# Mutating a minibinder against a CGNR zinc finger protein

The target is a CGNR zinc finger domain-containing protein from an unclassified Streptomyces.

Target sequence: MLVARDISRPRLDESEAKDIWNWSRRLAPCFGPQDTTRRCETINALLADASSRPYISQHGGRAPHLHYSFPGAGPAAHIRAVTAAGLAYVVCFAAPERLGRCARAYCGLAFVDTSRNGRRAYCSVRCANNDAVARHREQRRRTTA

Starting minibinder, 63 residues: DDDDDIEELIEAIKKGDGEESKAILAFALAALLKKFERKGKLSPEDRKKFAEAIVKILDKLDN

Folding the sequences together gives this model.
Amino acid sequence: MLVARDISRPRLDESEAKDIWNWSRRLAPCFGPQDTTRRCETINALLADASSRPYISQHGGRAPHLHYSFPGAGPAAHIRAVTAAGLAYVVCFAAPERLGRCARAYCGLAFVDTSRNGRRAYCSVRCANNDAVARHREQRRRTTA
Amino acid sequence: DDDDDIEELIEAIKKGDGEESKAILAFALAALLKKFERKGKLSPEDRKKFAEAIVKILDKLDN
């Protein structure tokens, strides 16, 4: 019986769930506009704590990219390694701006900008529409100088 | 509700390349956590439900 498709069921106890929950809190600060050096420091700390050993891979003539290999890892360890590697890849080989945070003031939800031009400002069409309403309210509250 | 959010994340992972999908998983953790916190879902059982949703998304990433 292959275990890979059922990893969550056999080994997802309260301790693993708490580990995944706590790791999620550490990922959130990596998103949104910020100083690049600070973002790299945060991601480096995540890489160090992920108990992973990222490596550079080039298969199929592709440009160099970070890859993770972690045999026998439990769910939390695997999630830590994969997510840290993904953030590092975006910063190193794509564009740090793709680690976005929704521009809607009342949302602020993290997101990954997968658009071709990397200029997506909102986590969803719904938030983009709602921000248009909020911007109209902000304009109305503006005082005349 | 929660199932709709999970399906949106799975669709995003299917559209990303393999490396971008890893970053999308990081986003999924951060986004779903904030949603759980906003709803006051902070119990150990809620954390387990959260983790199960994340592993479901991970399964789509790992093939």

The site is largely helical. Binder helix 2 crosses target W21, S24, L27, A28 and the helix running from I79 to Y89, and reaches strand residues L109 to V112. Binder helix 3 lies against target L12, A17, I20, W21, H78 and I79.

All structures and changes in binding here are computed predictions, not measurements. Each design is made from the incumbent, the best design so far, and compared with it.

## Design 1: F27L/A30S/K34Q

On binder helix 2, F27 sits against target F31, A110, F111 and V112, A30 meets target A28, and K34 meets target L109. Scoring the mutations suggests much poorer binding, so the starting design remains the incumbent.

The leucine keeps the same partners, and Q34 adds a hydrogen bond to the target C107 backbone, but S30 only grazes its surroundings. A hydroxyl in this mostly nonpolar spot may be costly, though its effect is not isolated.

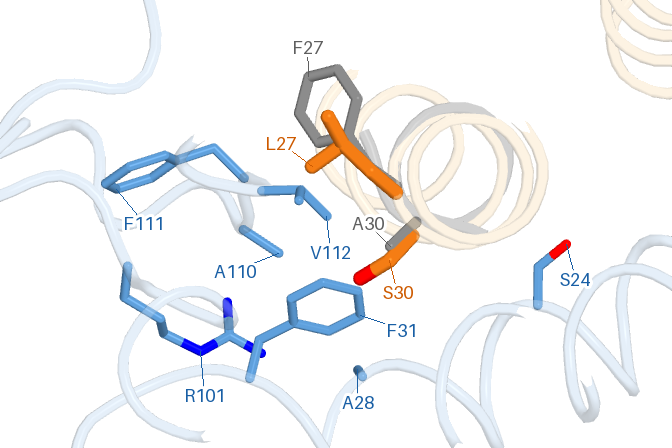
F27L and A30S near target A28, F31 and F111, with old side chains gray, new ones orange and target residues blue. The close-ups each come from a single predicted structure, whose polar contacts are dashed; some don't hold up in repeat predictions, and the text doesn't count them.

## Design 2: L58Y

Binder L58, on helix 3, rests on target H78 and I79. If we introduce tyrosine, we see tighter predicted binding, and L58Y is carried forward.

Y58 keeps these partners. Nearby, binder I54 gains target I20 and V55 gains target L12, while binder L25 loses target V82. The larger ring may seat helix 3 better.

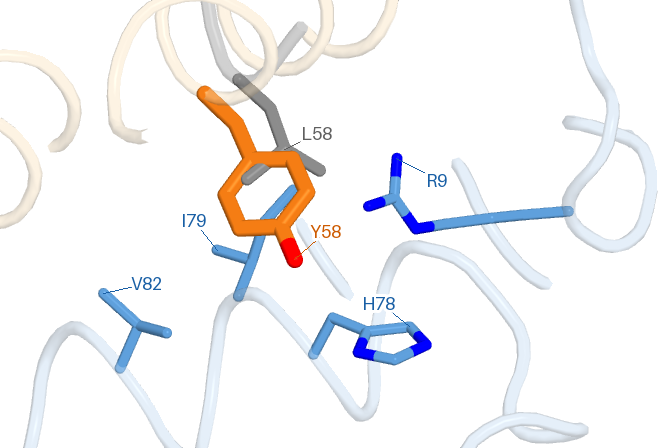
L58Y beside target H78, I79 and V82.

## Design 3: R47D/F50M

Binder R47 and F50, on helix 3, both touch target W21, and F50 also meets target I20 and S24. Predicted binding after the mutations deteriorates sharply, and the incumbent stays.

No reliable pose emerges, so there are no new contacts to read. Losing both an aromatic ring and a long side chain around target W21 is a plausible cause.

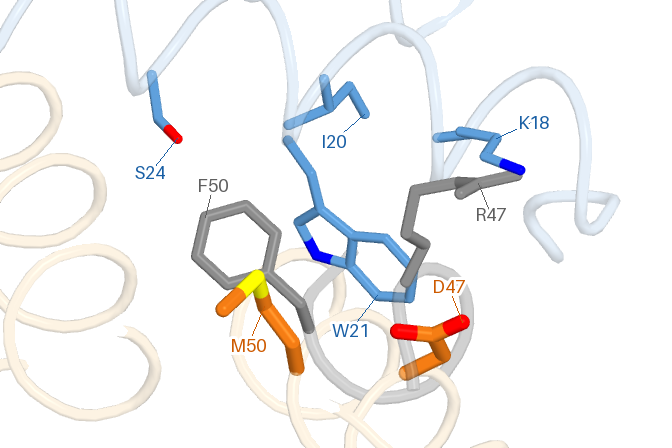
R47D and F50M with target I20, W21 and S24.

## Design 4: E52N

Binder E52, on helix 3, leans on L12 in a target loop. Scoring E52N suggests essentially unchanged binding, and it is not kept.

N52 only brushes target L12, which implies that this contact contributes little.

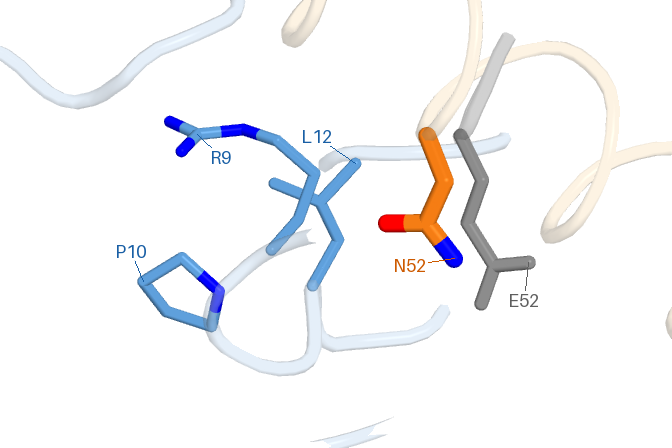
E52N near target R9, P10 and L12.

## Design 5: L29Q/A51V/E52Q

Binder L29, on helix 2, touches target S24, L27, I79 and T83. On helix 3, A51 meets target L12, A17 and I20, and E52 meets target L12. With these mutations we see much looser predicted binding, and the incumbent stands.

Q29 hydrogen-bonds to target S24 but leaves I79 and T83. V51 keeps its partners, Q52 has none, and binder F50 and I54 lose target I20. Either a buried amide or crowding by valine could be responsible.

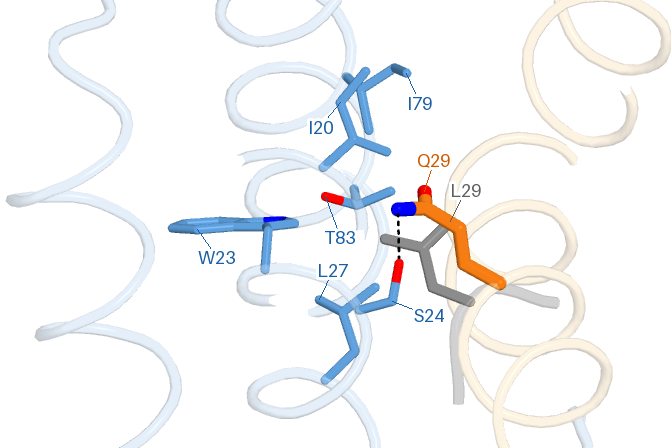
L29Q among target S24, L27, I79 and T83.

## Design 6: A31E/K35E

Binder A31 contacts target L109 from helix 2, and K35 just reaches the same residue. Modelled binding deteriorates greatly, so both mutations are dropped.

E31 gains a salt bridge to target R101 and a hydrogen bond to the target A110 backbone, while E35 has no lasting contact. Binder A30 loses target F31, and A51 loses target L12. The new polar bonds may not repay the lost packing and the cost of stripping water from a carboxylate.

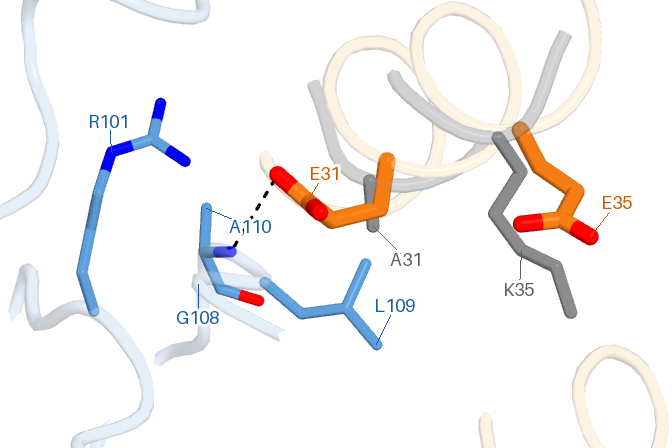
A31E and K35E near target R101, L109 and A110.

## Design 7: D17F/L33Y

Binder D17 lies in a loop without a stable target contact; L33, on helix 2, touches target W21, S24 and R25. Scoring the pair suggests far poorer binding, and neither is kept.

Y33 retains those neighbours and hydrogen-bonds to target R25, while F17 stays unengaged. Binder A30 gains target L27 and A51 loses target L12. These contacts do not explain so large a drop.

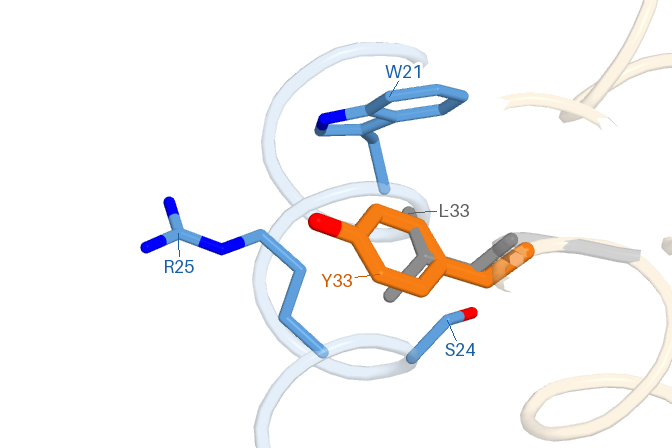
L33Y beside target W21, S24 and R25.

## Design 8: L29I/A30P/P44A

Binder L29 spans target S24, L27, I79 and T83, A30 meets target A28 and F31, and P44, on helix 3, grazes target E14. If we introduce the mutations, predicted binding is much looser, and the incumbent stays.

I29 loses target I79 and T83, P30 trades target F31 for L27, and A44 remains peripheral. Proline lacks the backbone NH that a helix uses, so distortion of helix 2 is a likely but unisolated cause.

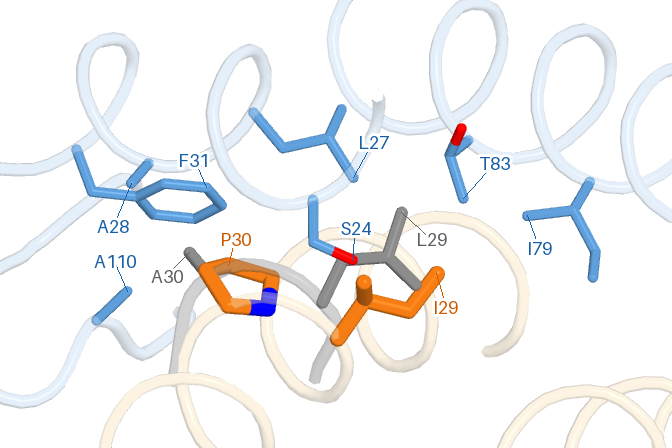
L29I and A30P with target S24, L27, A28 and F31.

## Design 9: Y58F

This mutation removes the hydroxyl from binder Y58, which lies against target H78 and I79. Predicted binding deteriorates, and tyrosine stays.

F58 keeps these contacts and adds target V82, but binder helix 2 loses contacts with target F31, I79 and T83. The hydroxyl appears to matter, perhaps by influencing how the binder sits, although no hydrogen bond from it to the target is evident.

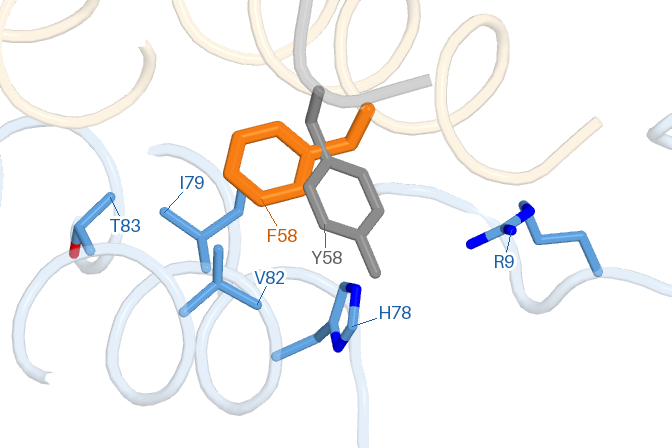
Y58F beside target H78, I79 and V82.

## Design 10: L33M/R47K/D59N

Binder L33 touches target W21, S24 and R25, R47 touches target W21, and D59, on helix 3, forms a salt bridge with target R9. Scoring suggests about the same binding, so the incumbent remains.

M33 and K47 preserve the packing, as similarly long side chains might. N59 gives up the salt bridge, which seems dispensable in this combination.

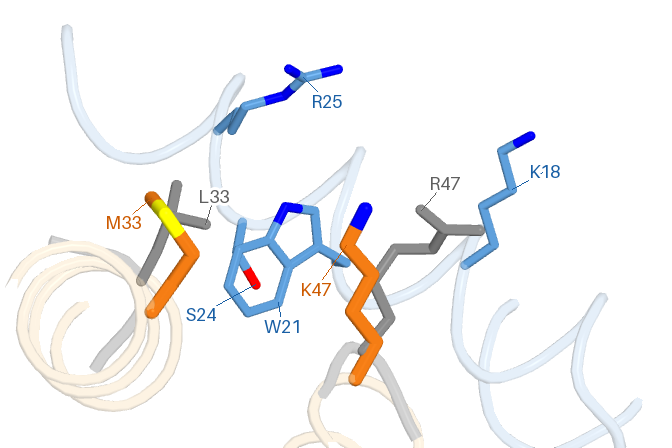
L33M and R47K around target W21, S24 and R25.

## Design 11: L29A

Binder L29 reaches target S24, L27, I79 and T83. If we shorten it to alanine, predicted binding holds steady, and leucine is retained.

A29 touches only target S24, while binder A30 shifts from target F31 to L27. Despite its central position, the leucine's bulk appears unnecessary, so lost packing here is unlikely to explain designs 5 and 8 by itself.

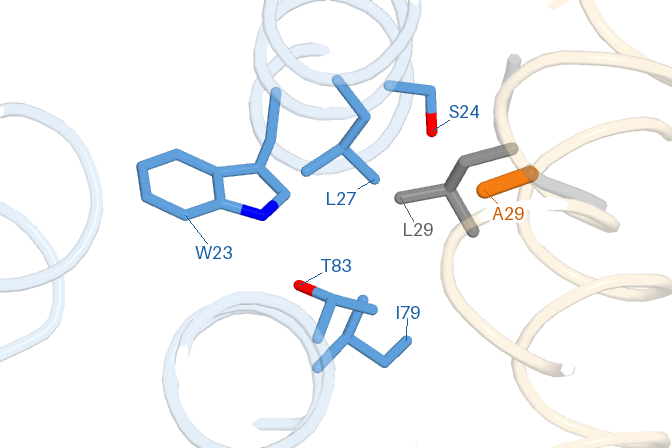
L29A among target S24, L27, I79 and T83.

## Design 12: A31L/R38D

On helix 2, binder A31 meets target L109, and R38 lightly contacts target Y106 and C107. Computed binding remains comparable, and the pair is not adopted.

L31 still touches target L109, and D38 disengages. Position 31 apparently has room, which points to charge rather than size in design 6.

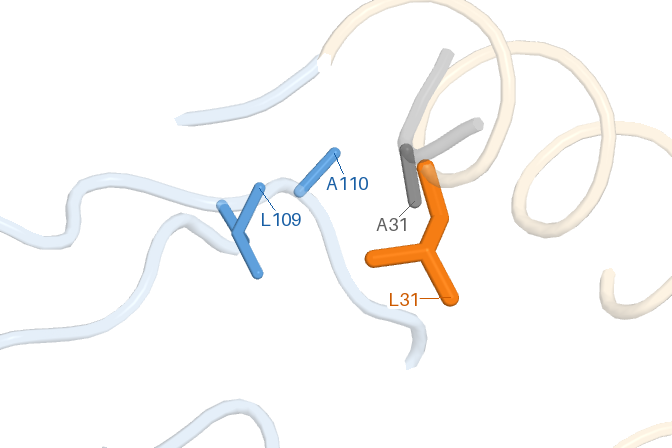
A31L beside target L109 and A110.

## Design 13: F27L/A30V/L33R

Binder F27 contacts target F31 and A110 to V112, A30 contacts target A28 and F31, and L33 contacts target W21, S24 and R25. Scoring suggests better binding, and this becomes the incumbent.

The leucine keeps the ring's partners, and V30 adds target L27. R33 hydrogen-bonds to target S24 and the W21 backbone, despite the nearby positive charge of target R25. F27L also appears in design 1, so fuller nonpolar packing at 30 or the arginine's bonds are likelier sources of the gain, though neither is isolated.

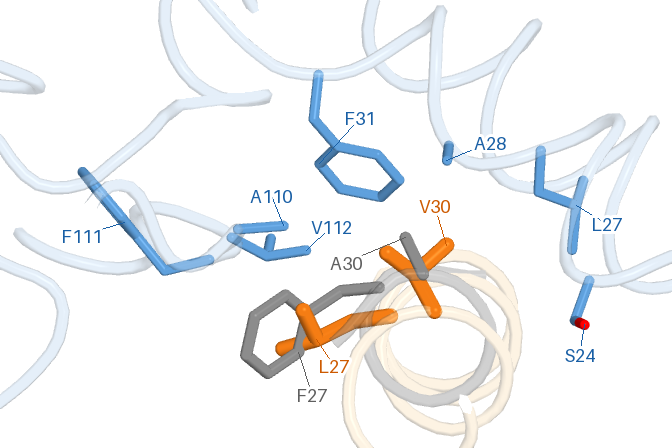
F27L and A30V with target L27, A28, F31 and F111.

## Design 14: I6Q/L25N

Binder I6, on helix 1, has no persistent target contact, and L25, on helix 2, touches target T83. With both mutations we see looser predicted binding, and the incumbent stands.

N25 moves to target V82, which binder K22 leaves, and binder I54 loses target I20. Making these hydrophobic positions polar may weaken the interface, the binder's own fold, or both.

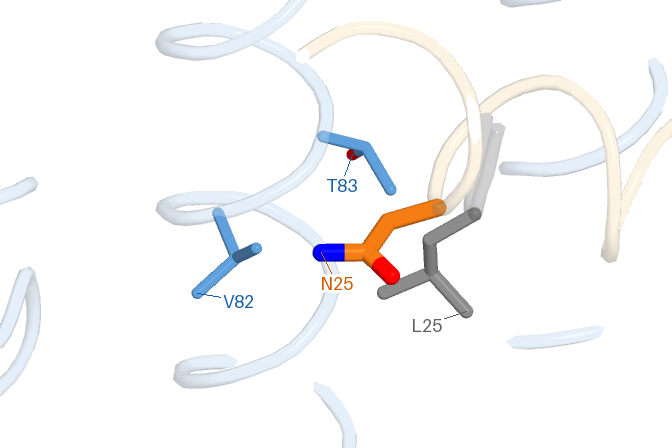
L25N near target V82 and T83.

## Design 15: E20I/L27M

On helix 2, binder E20 skims target T114, and binder L27 sits against target F31 and A110 to V112. Predicted binding after the mutations improves, and both are carried forward.

The new isoleucine lies against target Y89. M27 keeps target F31, F111 and V112, while binder V30 takes up target A110. Binder I24 gains target V112, and K35 gains target L109. Broader hydrophobic coverage probably helps, but the credit cannot be divided.

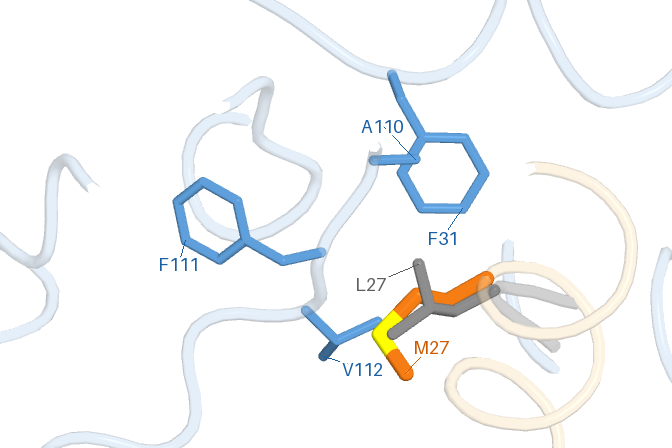
L27M with target F31, A110, F111 and V112.

## Design 16: D59N

In this incumbent, binder D59 has no stable target partner. Scoring D59N suggests unchanged binding, and aspartate stays.

N59 is equally unengaged, consistent with the minor role inferred in design 10.

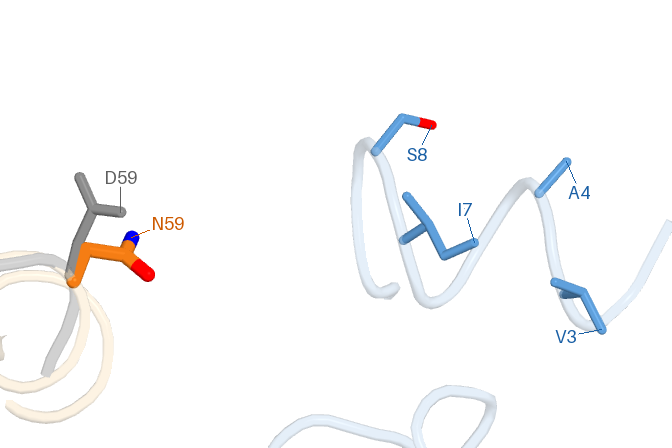
D59N with target V3, A4, I7 and S8.

## Design 17: A26L/A51D

Binder A26, on helix 2, fits against target L27, T83 and L87, and A51 against target L12, A17 and I20. If we introduce the pair, predicted binding is far looser, and both alanines stay.

The complex cannot be placed with confidence. Leucine may overfill a tight space, or aspartate may bury a charge among nonpolar groups.

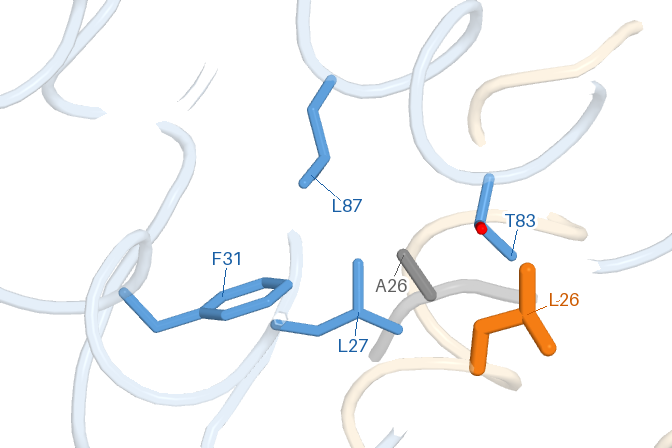
A26L laid onto the incumbent's pose, near target L27, T83 and L87.

## Design 18: F50W

Binder F50 lies against target I20, W21 and S24. Modelled binding after F50W remains comparable, and phenylalanine is kept.

W50 has the same partners. Elsewhere, gains such as binder R47 reaching target A17 may offset losses such as the bond from R33 to the target W21 backbone. Either aromatic ring seems to fit.

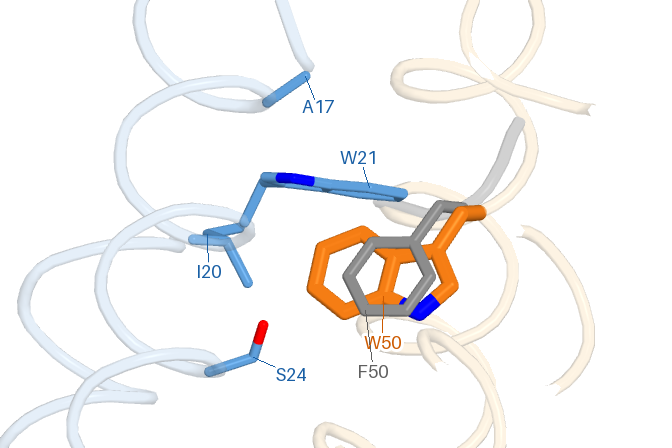
F50W beside target A17, I20, W21 and S24.

## Design 19: F36S/L42F

Binder F36, on helix 2, and L42, in the following loop, both touch target W21. Scoring suggests little change in binding, so the incumbent stays.

S36 still contacts target W21, whereas F42 only skims it. This edge of the interface seems tolerant, although the mutations could compensate for each other.

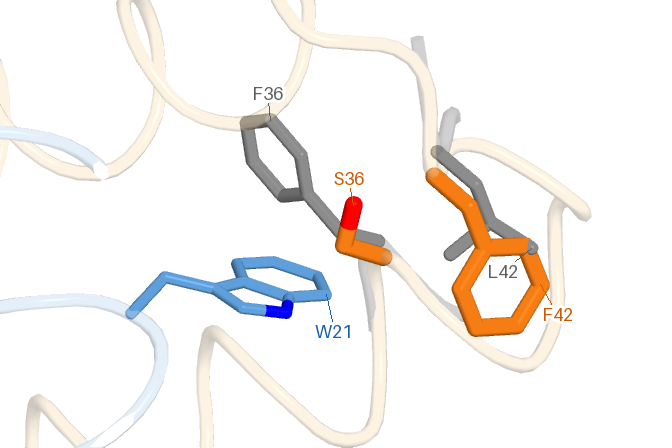
F36S and L42F around target W21.

## The resulting design

The best overall is design 15, which carries E20I/F27M/A30V/L33R/L58Y relative to the start. It is predicted to bind far better than the starting design, and its interface is modelled with confidence.

Final sequence: DDDDDIEELIEAIKKGDGEISKAILAMALVALRKKFERKGKLSPEDRKKFAEAIVKIYDKLDN

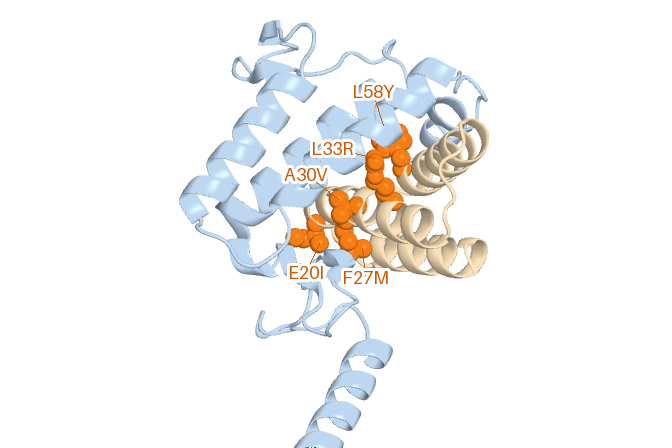
The whole final complex, with the target pale blue, the binder pale orange and side chains that differ from the start as orange spheres.

## What this target wants from a binder

Along binder helix 2, the predictions favor nonpolar side chains of suitable size: isoleucine at 20 against target Y89, methionine at 27 against target F31, F111 and V112, and valine at 30 against target L27, A28 and F31. Arginine at 33 adds hydrogen bonds to target S24 and the W21 backbone. These residues arrive in groups, so their separate contributions are uncertain.

On helix 3, the clearest predicted preference is tyrosine at 58, against target H78 and I79, over either leucine or phenylalanine. Around target W21, the predictions support an aromatic residue at binder position 50 and arginine or lysine at 47. Alanine is the safest choice at binder positions 26 and 51, whereas 29 tolerates alanine and 52 and 59 tolerate asparagine.

The predictions disfavor combinations that put polar residues at binder positions 25, 29 or 30, acids at 31, 35, 47 or 51, or proline within helix 2, as well as D17F/L33Y. An added salt bridge or hydrogen bond does not ensure better predicted binding; the favored designs also preserve or extend the nonpolar packing.